A binder for this tetratricopeptide repeat protein from Actinomycetes has to cover a chemically mixed surface. Leucines and tyrosines on the target's helices offer nonpolar area to bury, but glutamates, arginines and a lysine lie among them, and burying a charge without a partner is costly. The binder is a nanobody of 120 residues. Nothing here is measured at the bench: the structures, and every effect on binding, are a model's predictions.

Target sequence: MQEYERAVLFYEARDYAGAARILRPLVDAEPRKLGTRLLLARAYYHSAQLGRAEAELRAVLEQDPAEAYAHLVLGRTLERQNRPVEAIRHLRLAEAMTGGGARE

Starting nanobody: QVQLVESGGGLVQPGGSLRLSCAASGFLLRYAYNSWVRQAPGEGFEWVSSINMDSDTEDGDSAKGRFTTSRDDAKNTLYLQMSNLQPEDTGVYYCATRQLDLLGPPIKSWGQGTQVTVSS

Here is the predicted structure of the unmutated complex.
Amino acid sequence: MQEYERAVLFYEARDYAGAARILRPLVDAEPRKLGTRLLLARAYYHSAQLGRAEAELRAVLEQDPAEAYAHLVLGRTLERQNRPVEAIRHLRLAEAMTGGGARE
Amino acid sequence: QVQLVESGGGLVQPGGSLRLSCAASGFLLRYAYNSWVRQAPGEGFEWVSSINMDSDTEDGDSAKGRFTTSRDDAKNTLYLQMSNLQPEDTGVYYCATRQLDLLGPPIKSWGQGTQVTVSS
Repeated sequence: MQEYERAVLFYEARDYAGAARILRPLVDAEPRKLGTRLLLARAYYHSAQLGRAEAELRAVLEQDPAEAYAHLVLGRTLERQNRPVEAIRHLRLAEAMTGGGARE
Repeated sequence: QVQLVESGGGLVQPGGSLRLSCAASGFLLRYAYNSWVRQAPGEGFEWVSSINMDSDTEDGDSAKGRFTTSRDDAKNTLYLQMSNLQPEDTGVYYCATRQLDLLGPPIKSWGQGTQVTVSS
């Protein structure tokens, strides 16, 4: 938990690569903690490590296919990878799961 | 509009218990890093506890063994269960959230606080 808060501080400071370096060992130690993995994916997304972001988001969705925020972030990751046909499927799932609260 | 409303404070005798609530609107607490913070009269702010999406908690020294932080995602509400309260726990208790937004800067929000008074 102390390392998790340190990663949050790095994330808030927009040191996303630094946040990811802190989060990676936490995810490796407890791979079923979806919240930690989702934050790691977001840190990868913001530091332009899009392949790594995609891998983590798919791991979240393998464990919880109904995690709307993971679909949203995955859709945005795929858009940045120039994969709009696949991206729209996830973005529409995120919208359907939240009643339109998740924005594209 | 983001809003945080604390409740559940009041007057309690030493050794007593209280459950504080923080109801959030305008965002989902589930995806935020949420904390309880308190301020005793004439003092600065003291961190009490934090909880993440996985419901992992970290407690400050004053909270260990006596206070429990939890979250109800269906009600979008953060809780602080306090036990064995002592006069030193008197103060205003705030919930503070750190929304780690996807595209924008992180957003920090605070409630208006709820008064806890521990006295005979």

Residues are numbered sequentially along each chain, not by an antibody scheme. At the outset, the nanobody's CDR1 reaches target E67 and Y69, as well as Y4 and its neighbors on the first helix. CDR2 meets the target's N-terminus and the stretch from K33 to L38, while CDR3 lies across helical residues including V8, E12, R42 and Y45. Each candidate is made from the running best and compared with it, and every substitution is in the binder.

The first candidate is E58Y+D101F. Binder E58, in CDR2, rests against target M1 and Q2 and hydrogen bonds to the Q2 backbone, but sits near the like charge of E5. Binder D101, in CDR3, only grazes target Y11, R42, H46 and Y69. The pair comes out far ahead in the prediction and becomes the running best. Y58 now lies against target Q2, Y4 and E5, and F101 against L38, L39 and Y69. Relief of charge repulsion and burial of a nonpolar ring are both plausible reasons, though their shares cannot be separated.

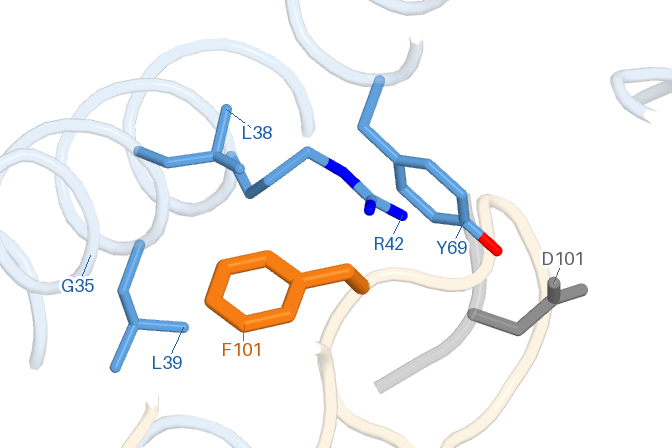
D101F near target L38, L39 and Y69, with the old binder laid onto the new pose, the old side chain gray, the new one orange and target residues blue. Each close-up shows one of several predicted models, with close polar atoms joined by dashes; only those that persist from model to model count as bonds in the text.

D56S changes a CDR2 aspartate that leans on target K33 and forms a salt bridge with it. The candidate ranks worse. Serine still hydrogen bonds to the lysine, but a neutral hydroxyl is probably a poorer partner for that positive charge than a carboxylate.

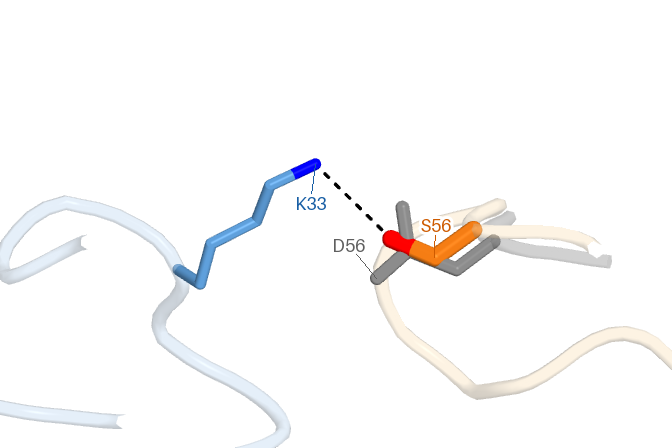
D56S beside target K33.

In CDR1, binder Y33 packs against target Y4 and hydrogen bonds to E5. With Y33T, the design falls far behind in the prediction. Threonine makes only glancing contact with target Y4, E5 and V8. It retains a hydroxyl, but apparently lacks the reach and broad surface that the ring supplies.

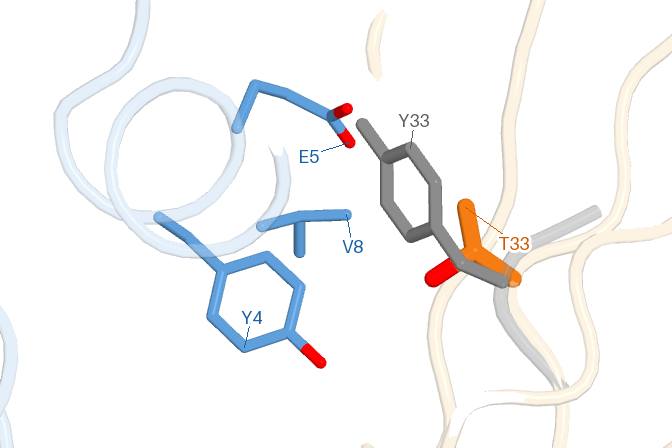
Y33T with target Y4, E5 and V8.

L102Y alters a CDR3 residue whose backbone hydrogen bonds to target R42. This version ranks worse. Tyrosine keeps that bond, as a backbone interaction allows, and the contacts offer no clear explanation for the decline.

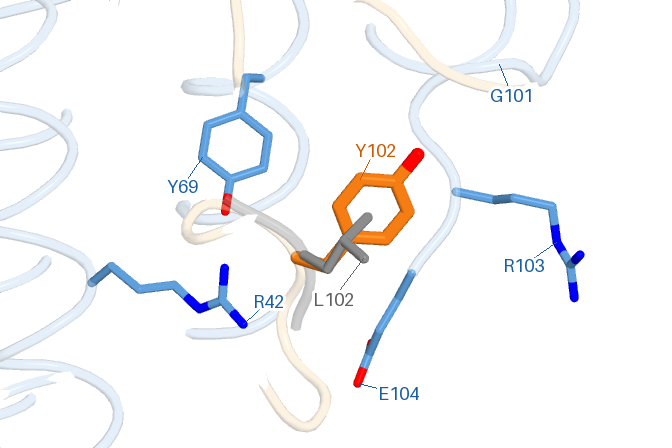
L102Y among target R42, Y69, R103 and E104.

Binder Y31, in CDR1, hydrogen bonds to target E67 and lies against both E67 and Y69. The substitution Y31R ranks far worse. Arginine forms a salt bridge with E67, but the packing disappears, and neighboring binder R30 loses its own bridge to that glutamate. The new ion pair thus seems merely to replace an existing one, at the price of the ring's contacts.

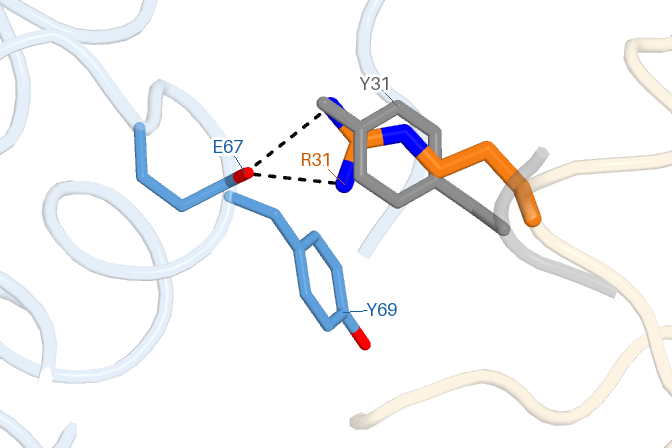
Y31R with target E67 and Y69.

L28T replaces a CDR1 leucine that has no persistent contact with the target. The candidate comes out ahead in the prediction and is carried forward. Threonine makes no persistent contact either, but CDR3 settles differently: binder L100 picks up target Y11, and F101 leaves L38, touches E104 and makes a backbone hydrogen bond to Y11. Similar shifts accompany D56S and Y31R, so they do not explain the gain. An effect on the shape of CDR1 is possible but unproven.

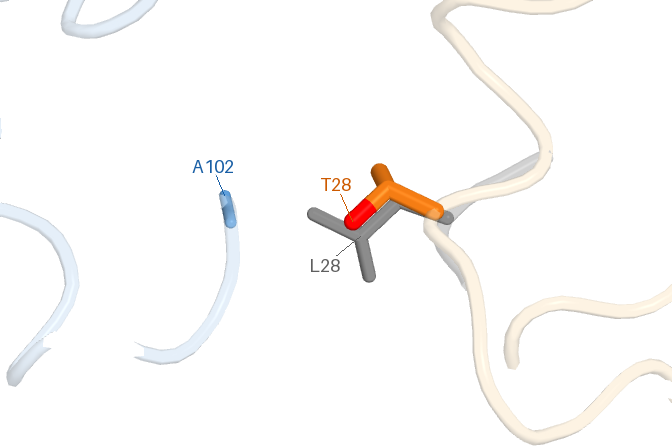
L28T with target A102.

In CDR3, binder L100 nestles among target V8, Y11, E12 and L39, with its backbone hydrogen bonded to R42. Enlarging it through L100F gives a design that ranks worse. Phenylalanine keeps these contacts except for L39, and neighboring binder F101 loses its bond to target Y11. The rigid ring may fit this space less comfortably than a branched aliphatic chain.

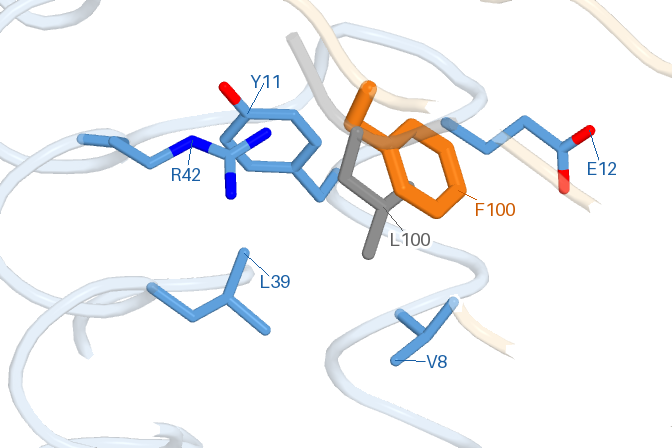
L100F among target V8, Y11, E12, L39 and R42.

Y58R returns to CDR2, where the tyrosine now rests on target Y4. It ranks better and becomes the running best. Arginine lies along target M1 and Q2 and forms a salt bridge with E5, while binder Y33 and N52 regain contact with M1. Position 58 has now been negative, neutral and positive, and the progression suggests that complementing the charge of target E5 is what counts.

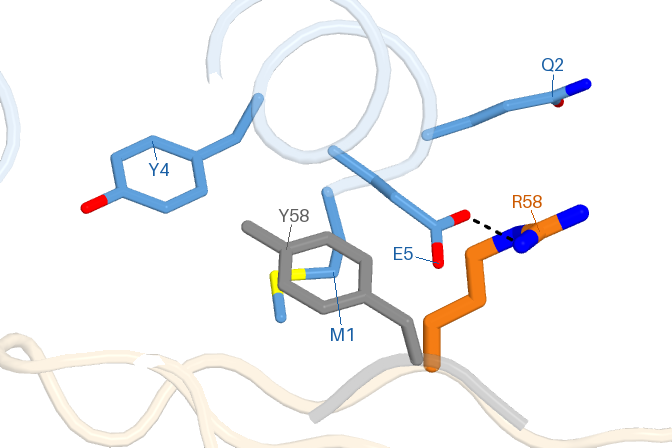
Y58R with target M1, Q2, Y4 and E5.

Binder L103, in CDR3, packs against target E104, and their backbones share a hydrogen bond. L103S comes out behind in the prediction. Serine scarcely reaches E104, and the bond is gone. Although any such bond uses main-chain atoms, the leucine side chain may help hold them in position.

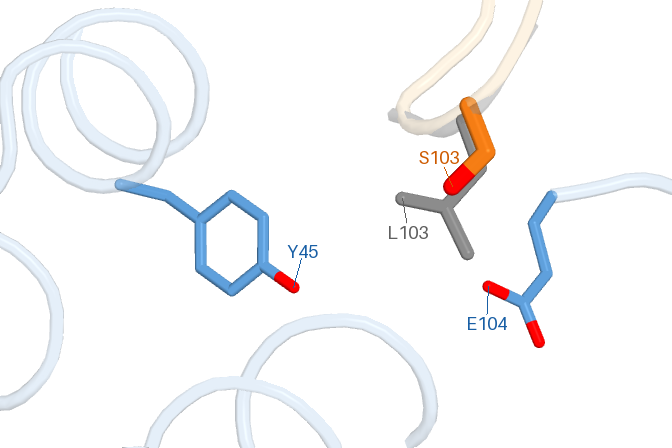
L103S with target Y45 and E104.

Y31E puts an acid in place of the tyrosine that hydrogen bonds to target E67 and covers E67 and Y69. The result ranks far worse. Glutamate touches and hydrogen bonds to Y69, but it also brings a negative charge close to E67, and repulsion is a likely cost. Elsewhere, binder R58 loses its salt bridge with target E5.

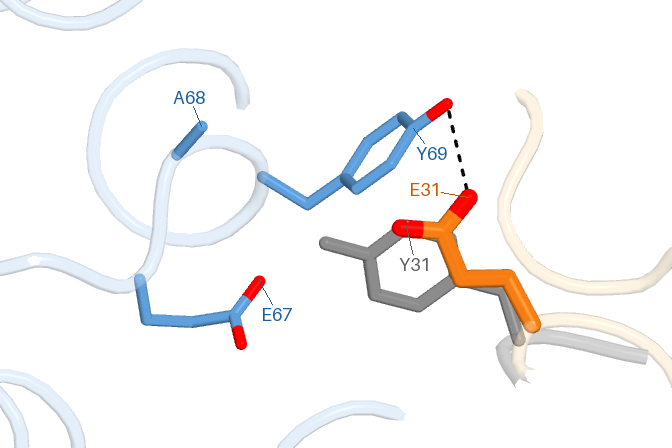
Y31E with target E67, A68 and Y69.

The candidate L100R+L102I changes two CDR3 leucines. Binder L100 contacts target V8, Y11 and E12, with a backbone bond to R42. Binder L102 now packs among target R42, Y45, V73 and R76, and its backbone hydrogen bonds to H46, Y69 and E104. Together the substitutions fall far behind in the prediction. R100 retains only the backbone bond, and I102 only the packing against R42. A charge in a largely nonpolar space, or a β-branched side chain that disturbs the loop, could each be responsible.

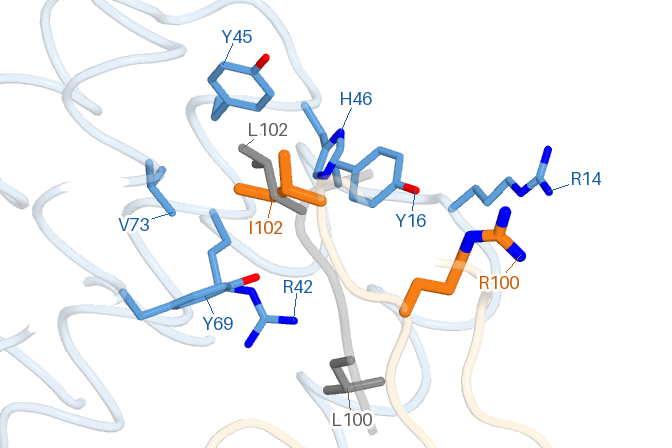
L100R+L102I with target residues including R42, Y45, H46, Y69 and V73.

R30G+L102D replaces the CDR1 arginine that pairs with target E67, along with the same leucine among target R42, Y45, V73 and R76. It ranks far worse, and the model cannot place the nanobody with confidence, so no new contacts can be described. Losing an ion pair and putting a charge in place of a packed leucine are both plausible costs, and neither is isolated.

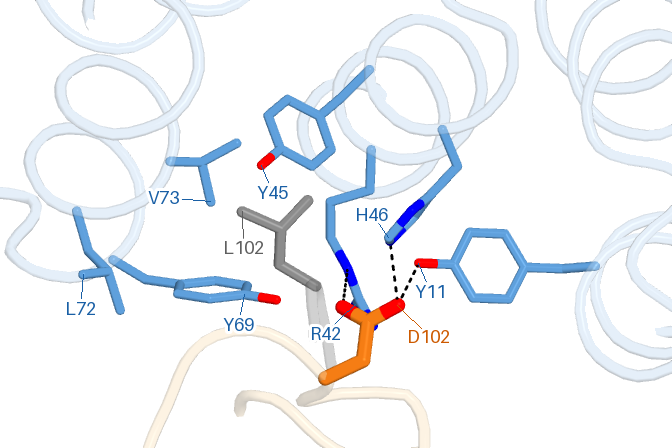
L102D with target residues including R42, Y45, H46, Y69 and V73.

D56A removes the carboxylate that forms a salt bridge with target K33. The design comes out behind in the prediction. Alanine has no contact with the lysine and only brushes target M1. Taken with the serine result, this suggests that the negative charge is the useful feature of binder position 56.

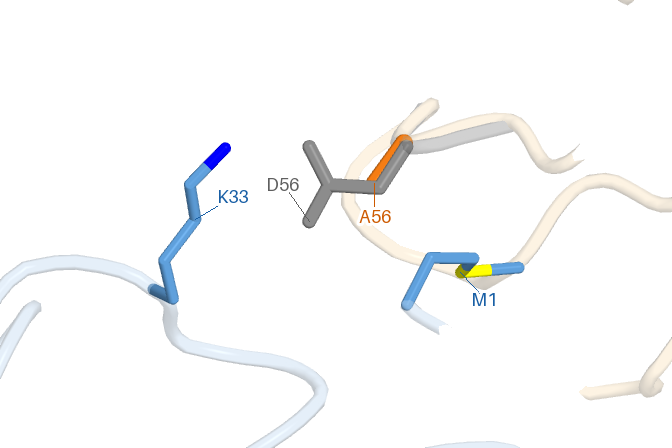
D56A with target M1 and K33.

Y31R is tried again, now with binder T28 and R58 present, and again replaces the tyrosine on target E67 and Y69. It ranks worse, though less severely than before. This time arginine lies against Y69 and makes no bridge to E67. In neither background does it engage both residues, which may be the tyrosine's advantage.

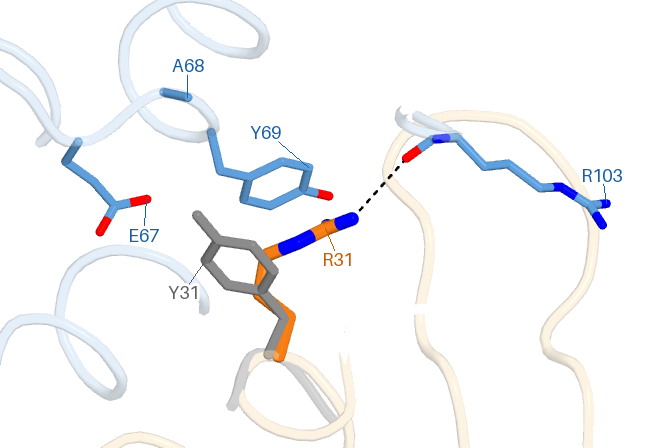
Y31R with target E67, A68, Y69 and R103.

Y31W+Y33S changes both CDR1 tyrosines, binder Y31 at target E67 and Y69, and binder Y33 against target M1, Y4 and E5. The combination ranks far worse. Tryptophan keeps a hydrogen bond to E67 and packs on target A68 and Y69, whereas serine has no lasting contact. The earlier Y33T result makes loss of that ring a likely contributor, but tryptophan's own effect remains unknown.

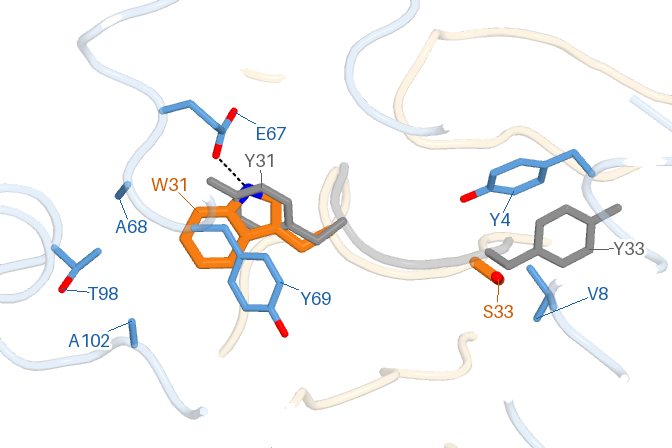
Y31W+Y33S with target residues including Y4, V8, E67, A68 and Y69.

D54H+R58H alters two charged residues in CDR2. Binder D54 sits against target K33 and G35 and hydrogen bonds to the backbone of L34, G35 and T36, as well as to the T36 side chain. Binder R58 lies along target M1 and Q2 and pairs with E5. The candidate comes out far behind in the prediction, with no reliable placement on the target. Aspartate is well suited to accepting bonds from backbone amides at the start of a helix, and histidine probably imitates neither that role nor arginine's steady charge. The blame cannot be divided between them.

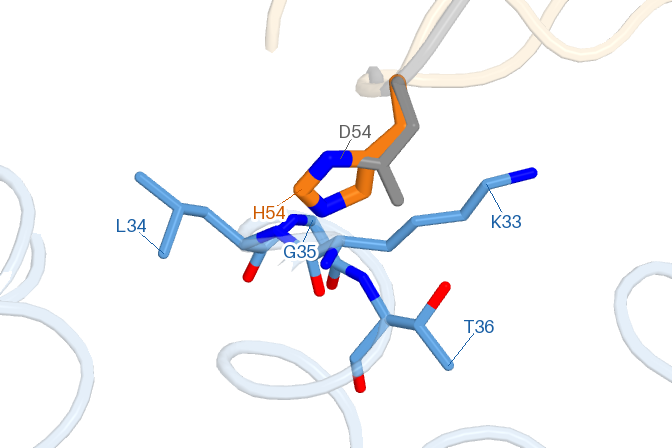
D54H near target K33, L34, G35 and T36, with the variant laid onto the earlier design's pose.

T57I changes a CDR2 threonine that only skims target M1. The prediction is essentially level, and the running best stays as it is. Isoleucine skims M1 too, so its added nonpolar surface seems to find little to bury.

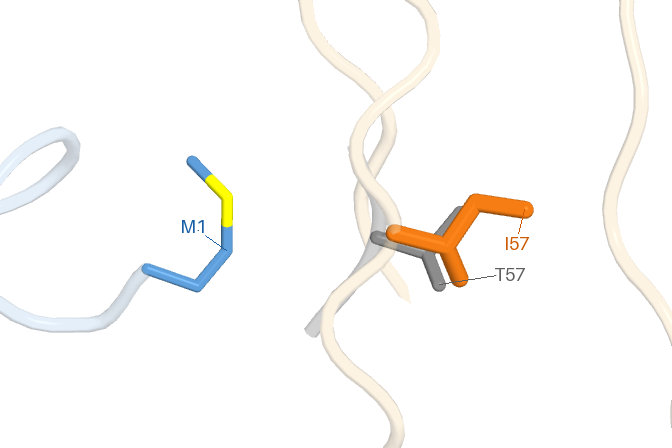
T57I beside target M1.

The best design overall carries L28T+E58R+D101F. It ranks far better than the starting nanobody, and its predicted interface is a confident one.

Final nanobody: QVQLVESGGGLVQPGGSLRLSCAASGFTLRYAYNSWVRQAPGEGFEWVSSINMDSDTRDGDSAKGRFTTSRDDAKNTLYLQMSNLQPEDTGVYYCATRQLFLLGPPIKSWGQGTQVTVSS

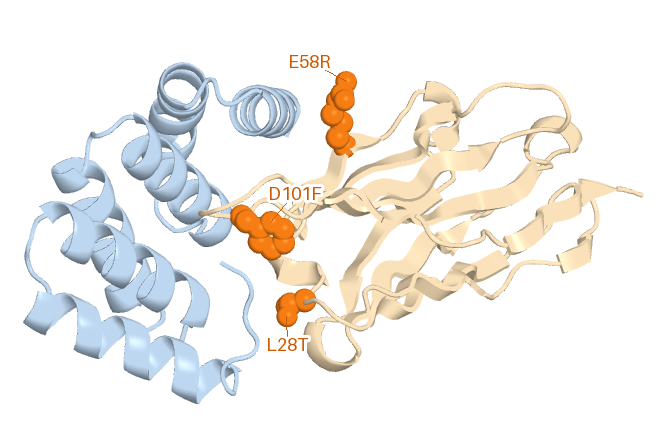
The whole final complex, with the target pale blue, the binder pale orange and the side chains that differ from the start as orange spheres.

For this target, the predictions favor matched charges around well-fitted aromatic and aliphatic side chains. In CDR1 they favor tyrosine at binder position 31, against target E67 and Y69, and at 33, against the first helix. In CDR2 they favor aspartate at 56 for target K33 and arginine at 58 for target E5. Binder D54, bonded to the target backbone at L34 to T36, and binder R30, paired with target E67, also look worth keeping, although each is changed only alongside another residue.

In CDR3 the predictions favor leucine at binder positions 100, 102 and 103. Phenylalanine at 101 belongs to the largest gain, but it is never tested alone, and its packing partners shift from target L38, L39 and Y69 to R103 and E104. Threonine is preferred to leucine at binder position 28 for reasons the contacts leave open. The predictions weigh against an acid near target E5 or E67, arginine at binder position 31, small polar residues at 33 or 103, a neutral residue at 56, and the aromatic replacements tried at 100 and 102.